# A nanobody against a DUF2794 domain

The surface that this nanobody covers on the DUF2794 domain-containing protein of Inquilinus limosus has two parts. One is helical, with hydrophobic side chains and glycines set between charged residues. The other is a strand, which offers backbone groups as well as side chains.

Target sequence: MSQVLDLSQIRRGRGRVYFNRGELGQLLGLYFDRVAAGEWRDYAIDHSVGIAVFSVFRHSHDRPLYGIAKTVGAQGTEYSVYEGKHRLSRSRVLAEVLELFERKLTLVRD

Starting nanobody sequence: QVQLQESGGGLVQAGGSLRLSCAASGSSISDYPVGWYRQAPGKQREFVAISFDTLIKYAGSVKGRFTISRDNAKNTVYLQMNSLEPEDTAVYYCNVFKDGKHYWGQGTQVTVSA

Predicted starting complex, target first:
């Protein structure tokens, strides 16, 4: 993907991908619930050709803890959750991939 | 592209109140996430409050004491801070997230004395 795409090609799924307002609202709602729980401290959003990624960080100096990706291709829109290089979940519906985070976290205490 | 100017900081005694303002220019902020963060000396910047559409969230340490609000006609966001504690002492930053990028103001100092 070293070639610069003409902005006129965005409508054909080859341009930059963005989270829409509804998607961003869902992502931010989840993110800030996790901040309140002390699990996440920062986020970043990257908009690139064919993919947008909402990344969350446990510490501001580290690699992302998770990435929530939106991809737009020939078969339409798909969402995925990554931990490093591993895809933990995917669906055509954002809420379905975010269900991974809705499971109650159980603190392991000694 | 978005320029942010915070104001309203100052010195206040514990239990007091302050209202911070963040005036935006260069772009309307009504369609974007806007929020407040703070940074105490020697610490990392931490989340305080966020507003986006109907979403409003607060850090646990300020919930019930701080209120974020917007005036879209003035392109301005506010943070009403009540029942201030010495632990609230920090530089407070306004943030807007637009087009994949965080925009920050230069910050306004809030100092809460015992």
């Amino acid at each position: 993907m070293s070639q610069v795409l003409d902005l006129s090609q965005i409508r054909r799924g080859r341009g930059r991908v963005y989270f829409n307002r509804g998607e961003l609202g869902q992502l931010l709602g989840l993110y800030f619930d996790r901040v309140a729980a002390g699990e996440w401290r920062d986020y970043a959003i990257d908009h690139s050709v064919g993919i947008a990624v909402f990344s969350v960080f446990r510490h501001s100096h580290d690699r992302p803890l998770y990435g929530i990706a939106k991809t737009v291709g020939a078969q339409g829109t798909e969402y995925s959750v990554y931990e490093g290089k591993h895809r933990l979940s995917r669906s055509r519906v954002l809420a379905e991939v975010l269900e991974l985070f809705e499971r109650k976290l159980t603190l392991v205490r000694d | 592209q978005v320029q942010l100017q915070e104001s309203g900081g100052g010195l206040v005694q514990a239990g007091g109140s302050l209202r911070l303002s963040c005036a935006a220019s260069g772009s309307s902020i009504s369609d974007y996430p806007v929020g407040w963060y703070r940074q105490a000396p020697g610490k990392q910047r931490e989340f305080v409050a966020i507003s986006f559409d109907t979403l409003i969230k607060y850090a646990g340490s300020v919930k019930g004491r701080f209120t974020i609000s917007r005036d879209n006609a003035k392109n301005t966001v506010y943070l009403q801070m009540n029942s201030l504690e010495p632990e609230d002492t920090a530089v407070y930053y306004c943030n807007v997230f637009k087009d994949g990028k965080h925009y920050w103001g230069q910050g306004t100092q809030v100092t809460v004395s015992a």

All structures and changes in binding described here come from computation rather than measurement. Residues are numbered sequentially along each chain, without an antibody numbering scheme. Each variant is compared with the reference, meaning the best design so far.

## Phe52→Gln

The Phe52→Gln variant is judged against the starting design, and its predicted binding is worse. In the binder's CDR2, Phe52 lies across target residues Arg21, Leu24, Gly25 and Leu28. The glutamine variant cannot be placed reliably, but a flexible amide is plausibly a poor replacement for a ring on this largely nonpolar patch.

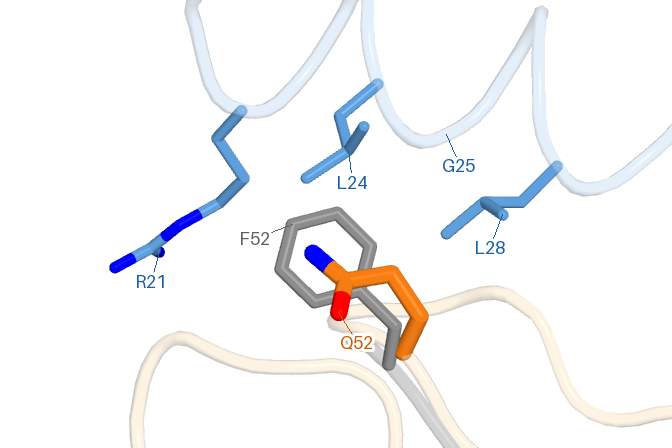
Phe52→Gln, with the old side chain in gray, the new one in orange, and target residues Arg21, Leu24, Gly25 and Leu28 in blue. The close-ups each come from a single predicted structure, whose polar contacts are dashed; the text goes by what most predictions agree on, which may be fewer bonds.

## Phe97→Tyr

As for Phe97→Tyr, the nanobody is predicted to bind better. Phe97, in CDR3, touches Ile45 of the target strand. Tyrosine also reaches Tyr43 and Ala44 and forms a hydrogen bond to the Ile45 backbone, while the binder's His102 gains one to the Tyr43 backbone. The added hydroxyl probably helps fasten CDR3 along the strand. This variant becomes the reference.

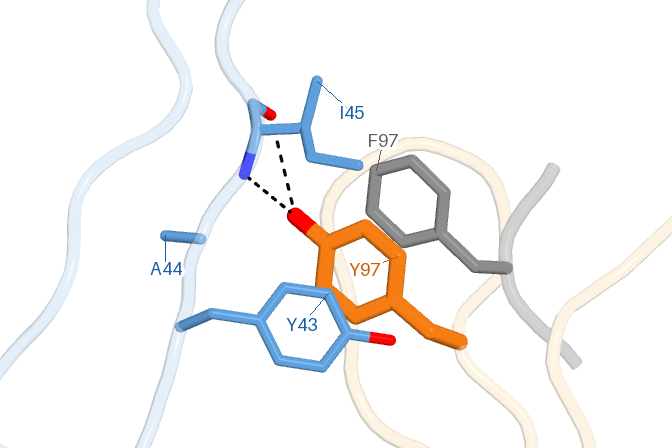
Phe97→Tyr beside target residues Tyr43, Ala44 and Ile45.

## Asp31→Asn

With Asp31→Asn, the binder is expected to hold the target much as before. In CDR1, a salt bridge to the target's Arg21 becomes a hydrogen bond, and elsewhere the binder's Tyr97 loses touch with target Ala44. The charge appears dispensable, but the substitution is not kept.

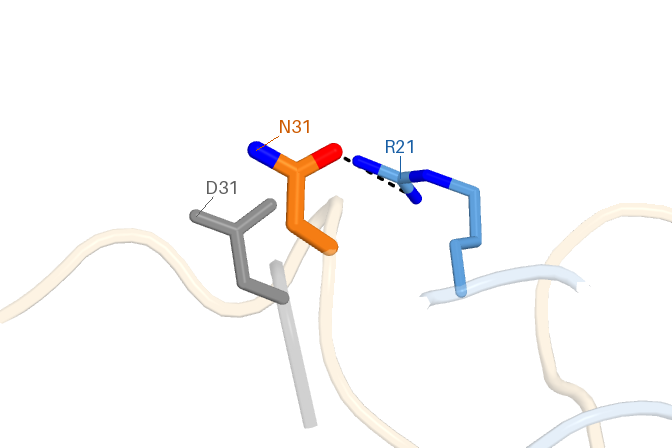
Asp31→Asn beside the target's Arg21.

## His102→Met

Set against the reference, the His102→Met variant has far worse predicted binding. In the reference, this CDR3 histidine rests on the target's Tyr43 and forms hydrogen bonds with its backbone and with Asp42. The variant has no dependable modelled arrangement, though methionine's inability to donate a side-chain hydrogen bond suggests a cause.

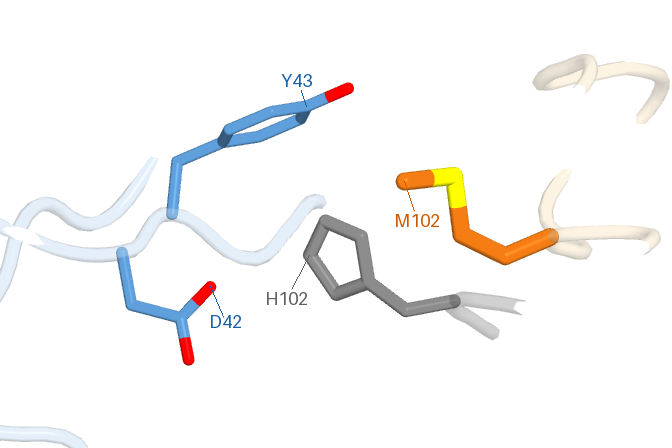
His102→Met beside target residues Asp42 and Tyr43.

## Phe52→Asp

As for Phe52→Asp, computed binding ends up far worse. The reference ring covers the target's Leu24, Gly25 and Leu28, whereas the position of the aspartate is uncertain. A short, charged side chain is probably costly to bury here, even with the target's Arg21 nearby.

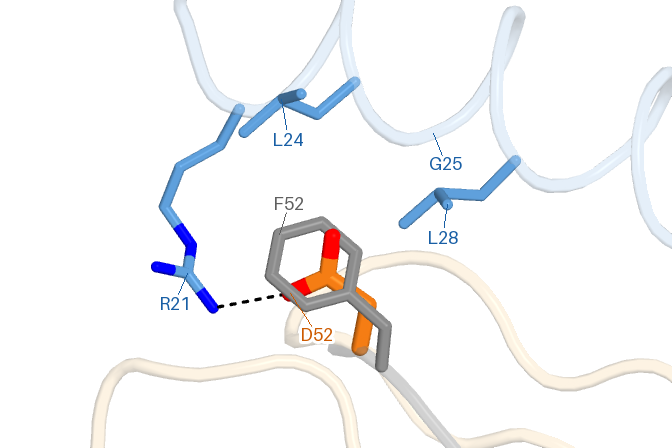
Phe52→Asp with target residues Arg21, Leu24, Gly25 and Leu28.

## His102→Trp

With His102→Trp, the nanobody is predicted to bind far less avidly. No trustworthy pose shows what replaces histidine's bonds to target Asp42 and Tyr43. Tryptophan has a ring NH too, but its larger frame may be unable to put that donor in the same place.

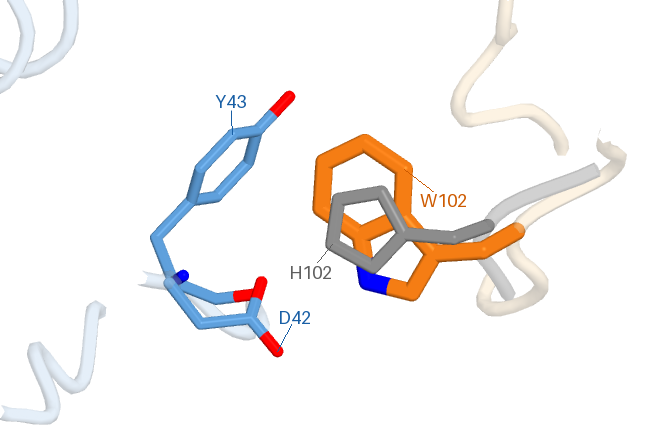
His102→Trp, laid onto the earlier design's pose, with target residues Asp42 and Tyr43.

## His102→Tyr

The His102→Tyr variant is compared with the reference, and its modelled binding is far worse. Tyrosine retains a hydrogen bond to the backbone of target Tyr43, but loses both the packing against that residue and the bond to Asp42. The backbone bond alone seems insufficient.

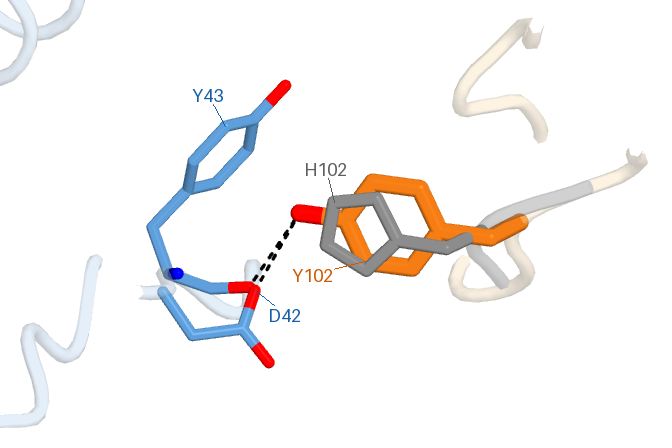
His102→Tyr next to the target's Asp42 and Tyr43.

## Leu55→Pro

As for Leu55→Pro, the binder ends up with far weaker predicted binding. Leu55, in CDR2, sits against the target's Leu28 and Gly29, and the proline variant yields no convincing placement. Proline has less reach and restricts the backbone, either of which could spoil the fit.

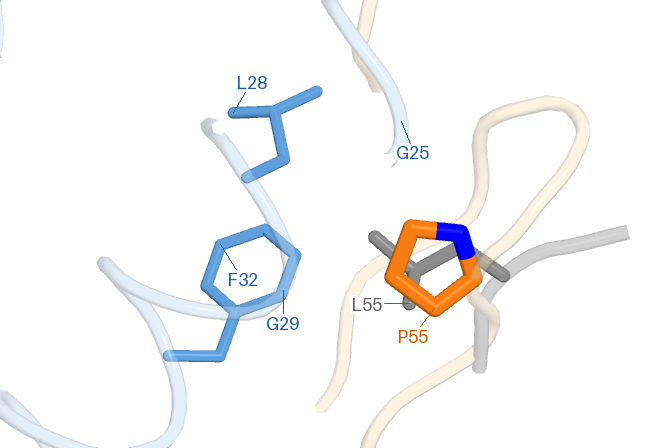
Leu55→Pro with target residues Gly25, Leu28, Gly29 and Phe32.

## Phe52→Tyr

With Phe52→Tyr, the nanobody is expected to bind more avidly. Tyrosine keeps the ring's contacts with target Leu24, Gly25 and Leu28 and adds Arg21, which phenylalanine touches in the starting design but not in the current reference. The hydroxyl may suit the polar rim of the patch, although no hydrogen bond is seen. This variant, carrying Phe97→Tyr + Phe52→Tyr, becomes the reference.

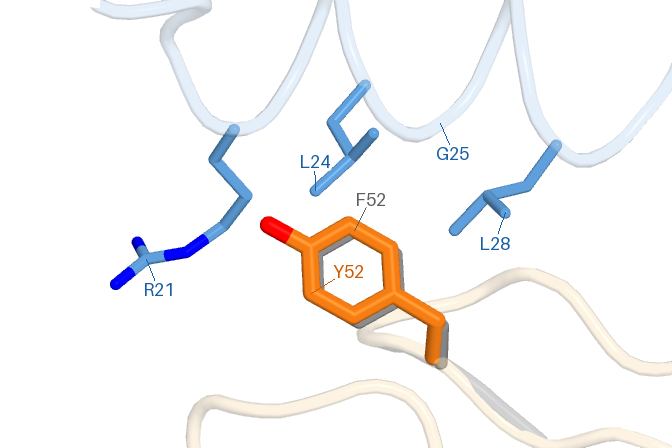
Phe52→Tyr with target residues Arg21, Leu24, Gly25 and Leu28.

## His102→Phe

Judged against the new reference, the His102→Phe variant is predicted to bind far worse. Phenylalanine still leans on the target's Tyr43 but cannot form histidine's hydrogen bond to Asp42. The binder's Arg45 gains a salt bridge to that aspartate, which apparently does not make up for the loss.

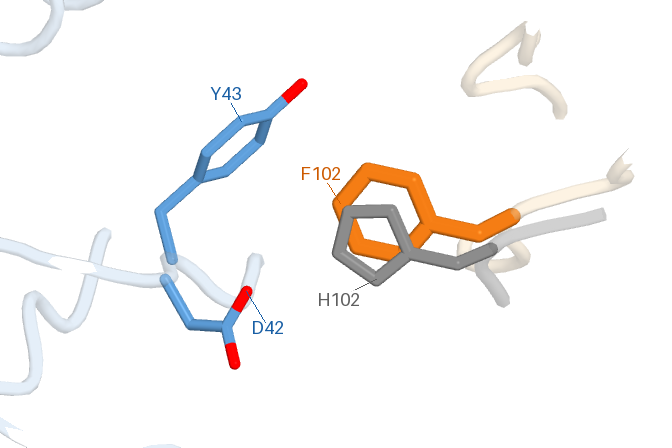
His102→Phe beside target residues Asp42 and Tyr43.

## Ile50→Ala

As for Ile50→Ala, modelled binding ends up better. This CDR2 position contacts the target's Phe32 with either side chain, and the binder's Lys57 now also touches target Gly29. Removing bulk may let the loop settle more closely on the helix. Alanine joins the two tyrosines in the reference.

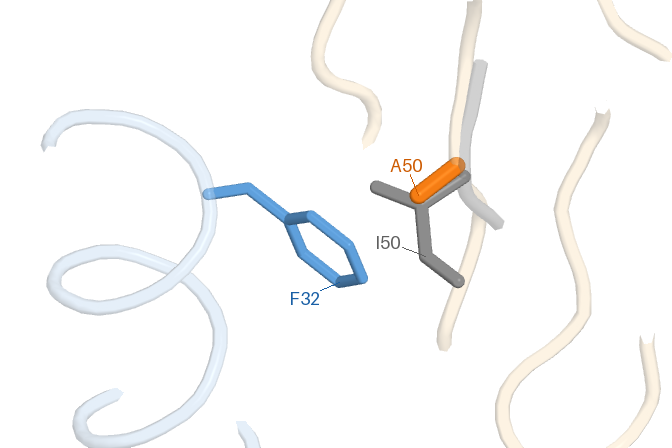
Ile50→Ala beside the target's Phe32.

## Tyr97→Ile

With Tyr97→Ile, the binder is predicted to hold the target far less tightly. Isoleucine touches only target Tyr43, giving up Ala44, Ile45 and the backbone hydrogen bond. The binder's His102 also loses its bond to the Tyr43 backbone, which suggests that Tyr97 helps position it.

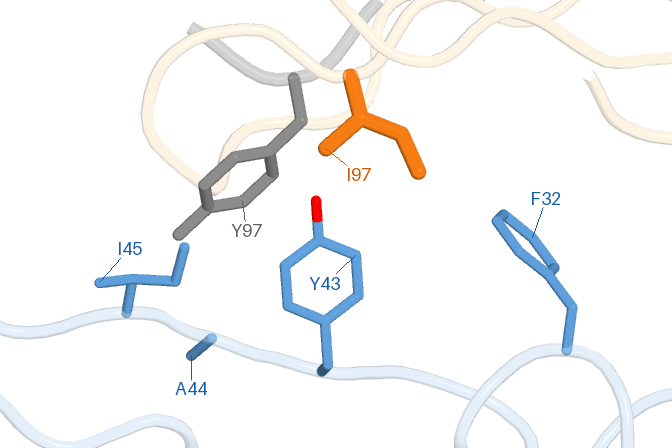
Tyr97→Ile with target residues Phe32, Tyr43, Ala44 and Ile45.

## Ile56→Arg

The Ile56→Arg variant is weighed against the reference, and its computed binding is about equivalent. Although its CDR2 neighbours meet the helix, position 56 makes no lasting target contact with either side chain, which probably explains its tolerance. The reference keeps isoleucine.

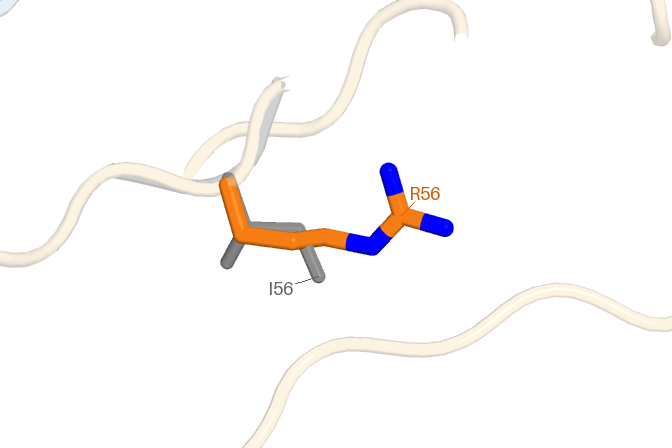
Ile56→Arg, with no target residue close enough to be drawn.

## Asp53→Ser

As for Asp53→Ser, the nanobody is predicted to bind about as well as before. This CDR2 aspartate forms a salt bridge with target Arg21 in the starting design, but in the reference it simply lies against that residue. Serine does the same, so the charge seems unnecessary. The reference is unchanged.

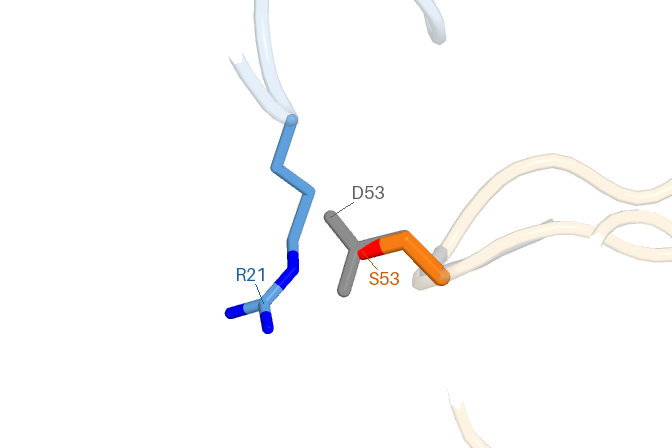
Asp53→Ser beside the target's Arg21.

## Val34→Met

With Val34→Met, the binder is expected to engage the target much as before. Neither side chain at this CDR1 position touches the target consistently, and the extra length appears to be accommodated. Valine stays.

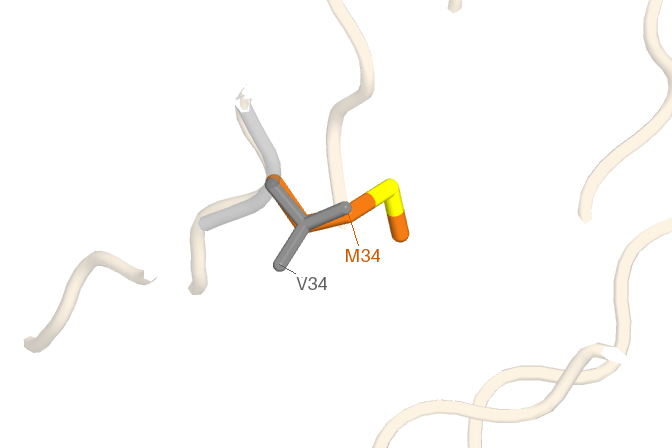
Val34→Met, with no target residue near enough to be shown.

## Tyr52→Ile

Compared with the reference, the Tyr52→Ile variant has far worse predicted binding. Tyrosine spans target Arg21, Leu24, Gly25 and Leu28, while isoleucine cannot be located with confidence. Hydrophobicity alone seems inadequate, perhaps because a flat ring fits over the glycine better than a branched chain does.

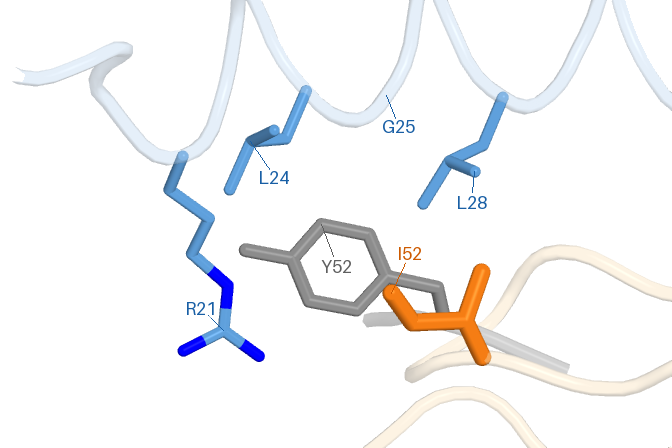
Tyr52→Ile with target residues Arg21, Leu24, Gly25 and Leu28.

## Leu55→Lys

As for Leu55→Lys, computed binding ends up far weaker. Lysine touches the target's Gly25 in place of Leu28 and Gly29. Its charged, flexible chain probably cannot reproduce leucine's compact nonpolar fit.

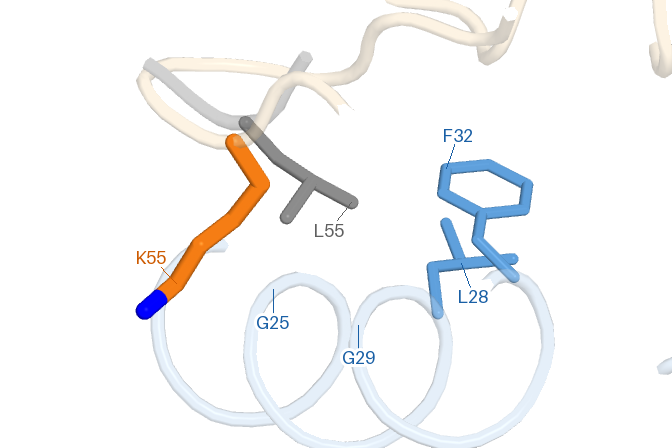
Leu55→Lys with target residues Gly25, Leu28, Gly29 and Phe32.

## Leu55→Pro alongside Ala50 and Tyr52

With Leu55→Pro made in the current reference, the nanobody is again predicted to bind far less avidly. This time proline can be placed, touching target Gly25 and Gly29 but missing Leu28. Lysine loses Leu28 too, which points to that contact as an important part of leucine's role.

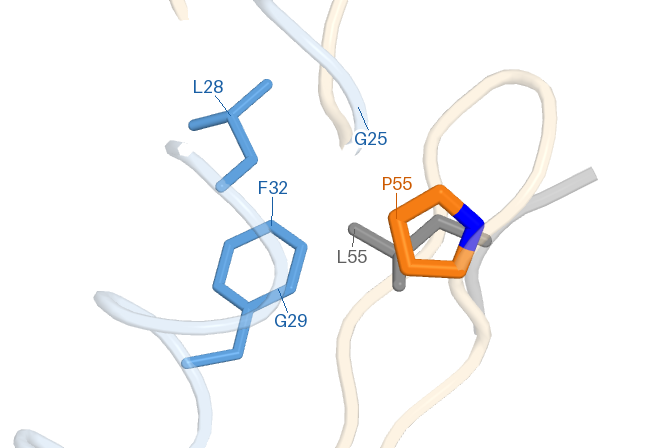
Leu55→Pro beside the target's Gly25, Leu28, Gly29 and Phe32.

## Ile50→Ala + Phe52→Tyr + Phe97→Tyr

The best design combines these three substitutions. Its predicted binding is far better than that of the starting nanobody, and its interface is modelled with confidence.

Final sequence: QVQLQESGGGLVQAGGSLRLSCAASGSSISDYPVGWYRQAPGKQREFVAASYDTLIKYAGSVKGRFTISRDNAKNTVYLQMNSLEPEDTAVYYCNVYKDGKHYWGQGTQVTVSA

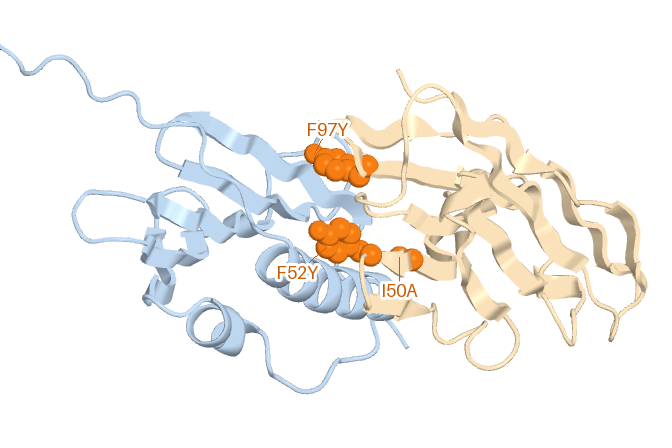
The whole final complex, with the target in pale blue, the binder in pale orange and the side chains that differ from the start as orange spheres.

## What the target asks of a binder

On the helical surface, the predictions favor an aromatic ring at binder position 52, preferably tyrosine, with leucine at 55 against target Leu28 and a small alanine at 50 against target Phe32. The binder's Pro33 and framework Phe47 add nonpolar contacts, and its Lys57 pairs with target Asp33, although no variant tests these three.

Along the strand, the predictions favor rings that also form well-placed hydrogen bonds: the binder's Tyr97 to the target's Ile45 backbone, and its His102 to the target's Asp42 and Tyr43 backbone.

Binder positions 31, 34, 53 and 56 each tolerate the one substitution tried, without predicted gain. The changes to avoid, by the same predictions, are removing the ring at 52 or 97, putting proline or lysine at 55, and exchanging His102 for methionine or a larger aromatic residue.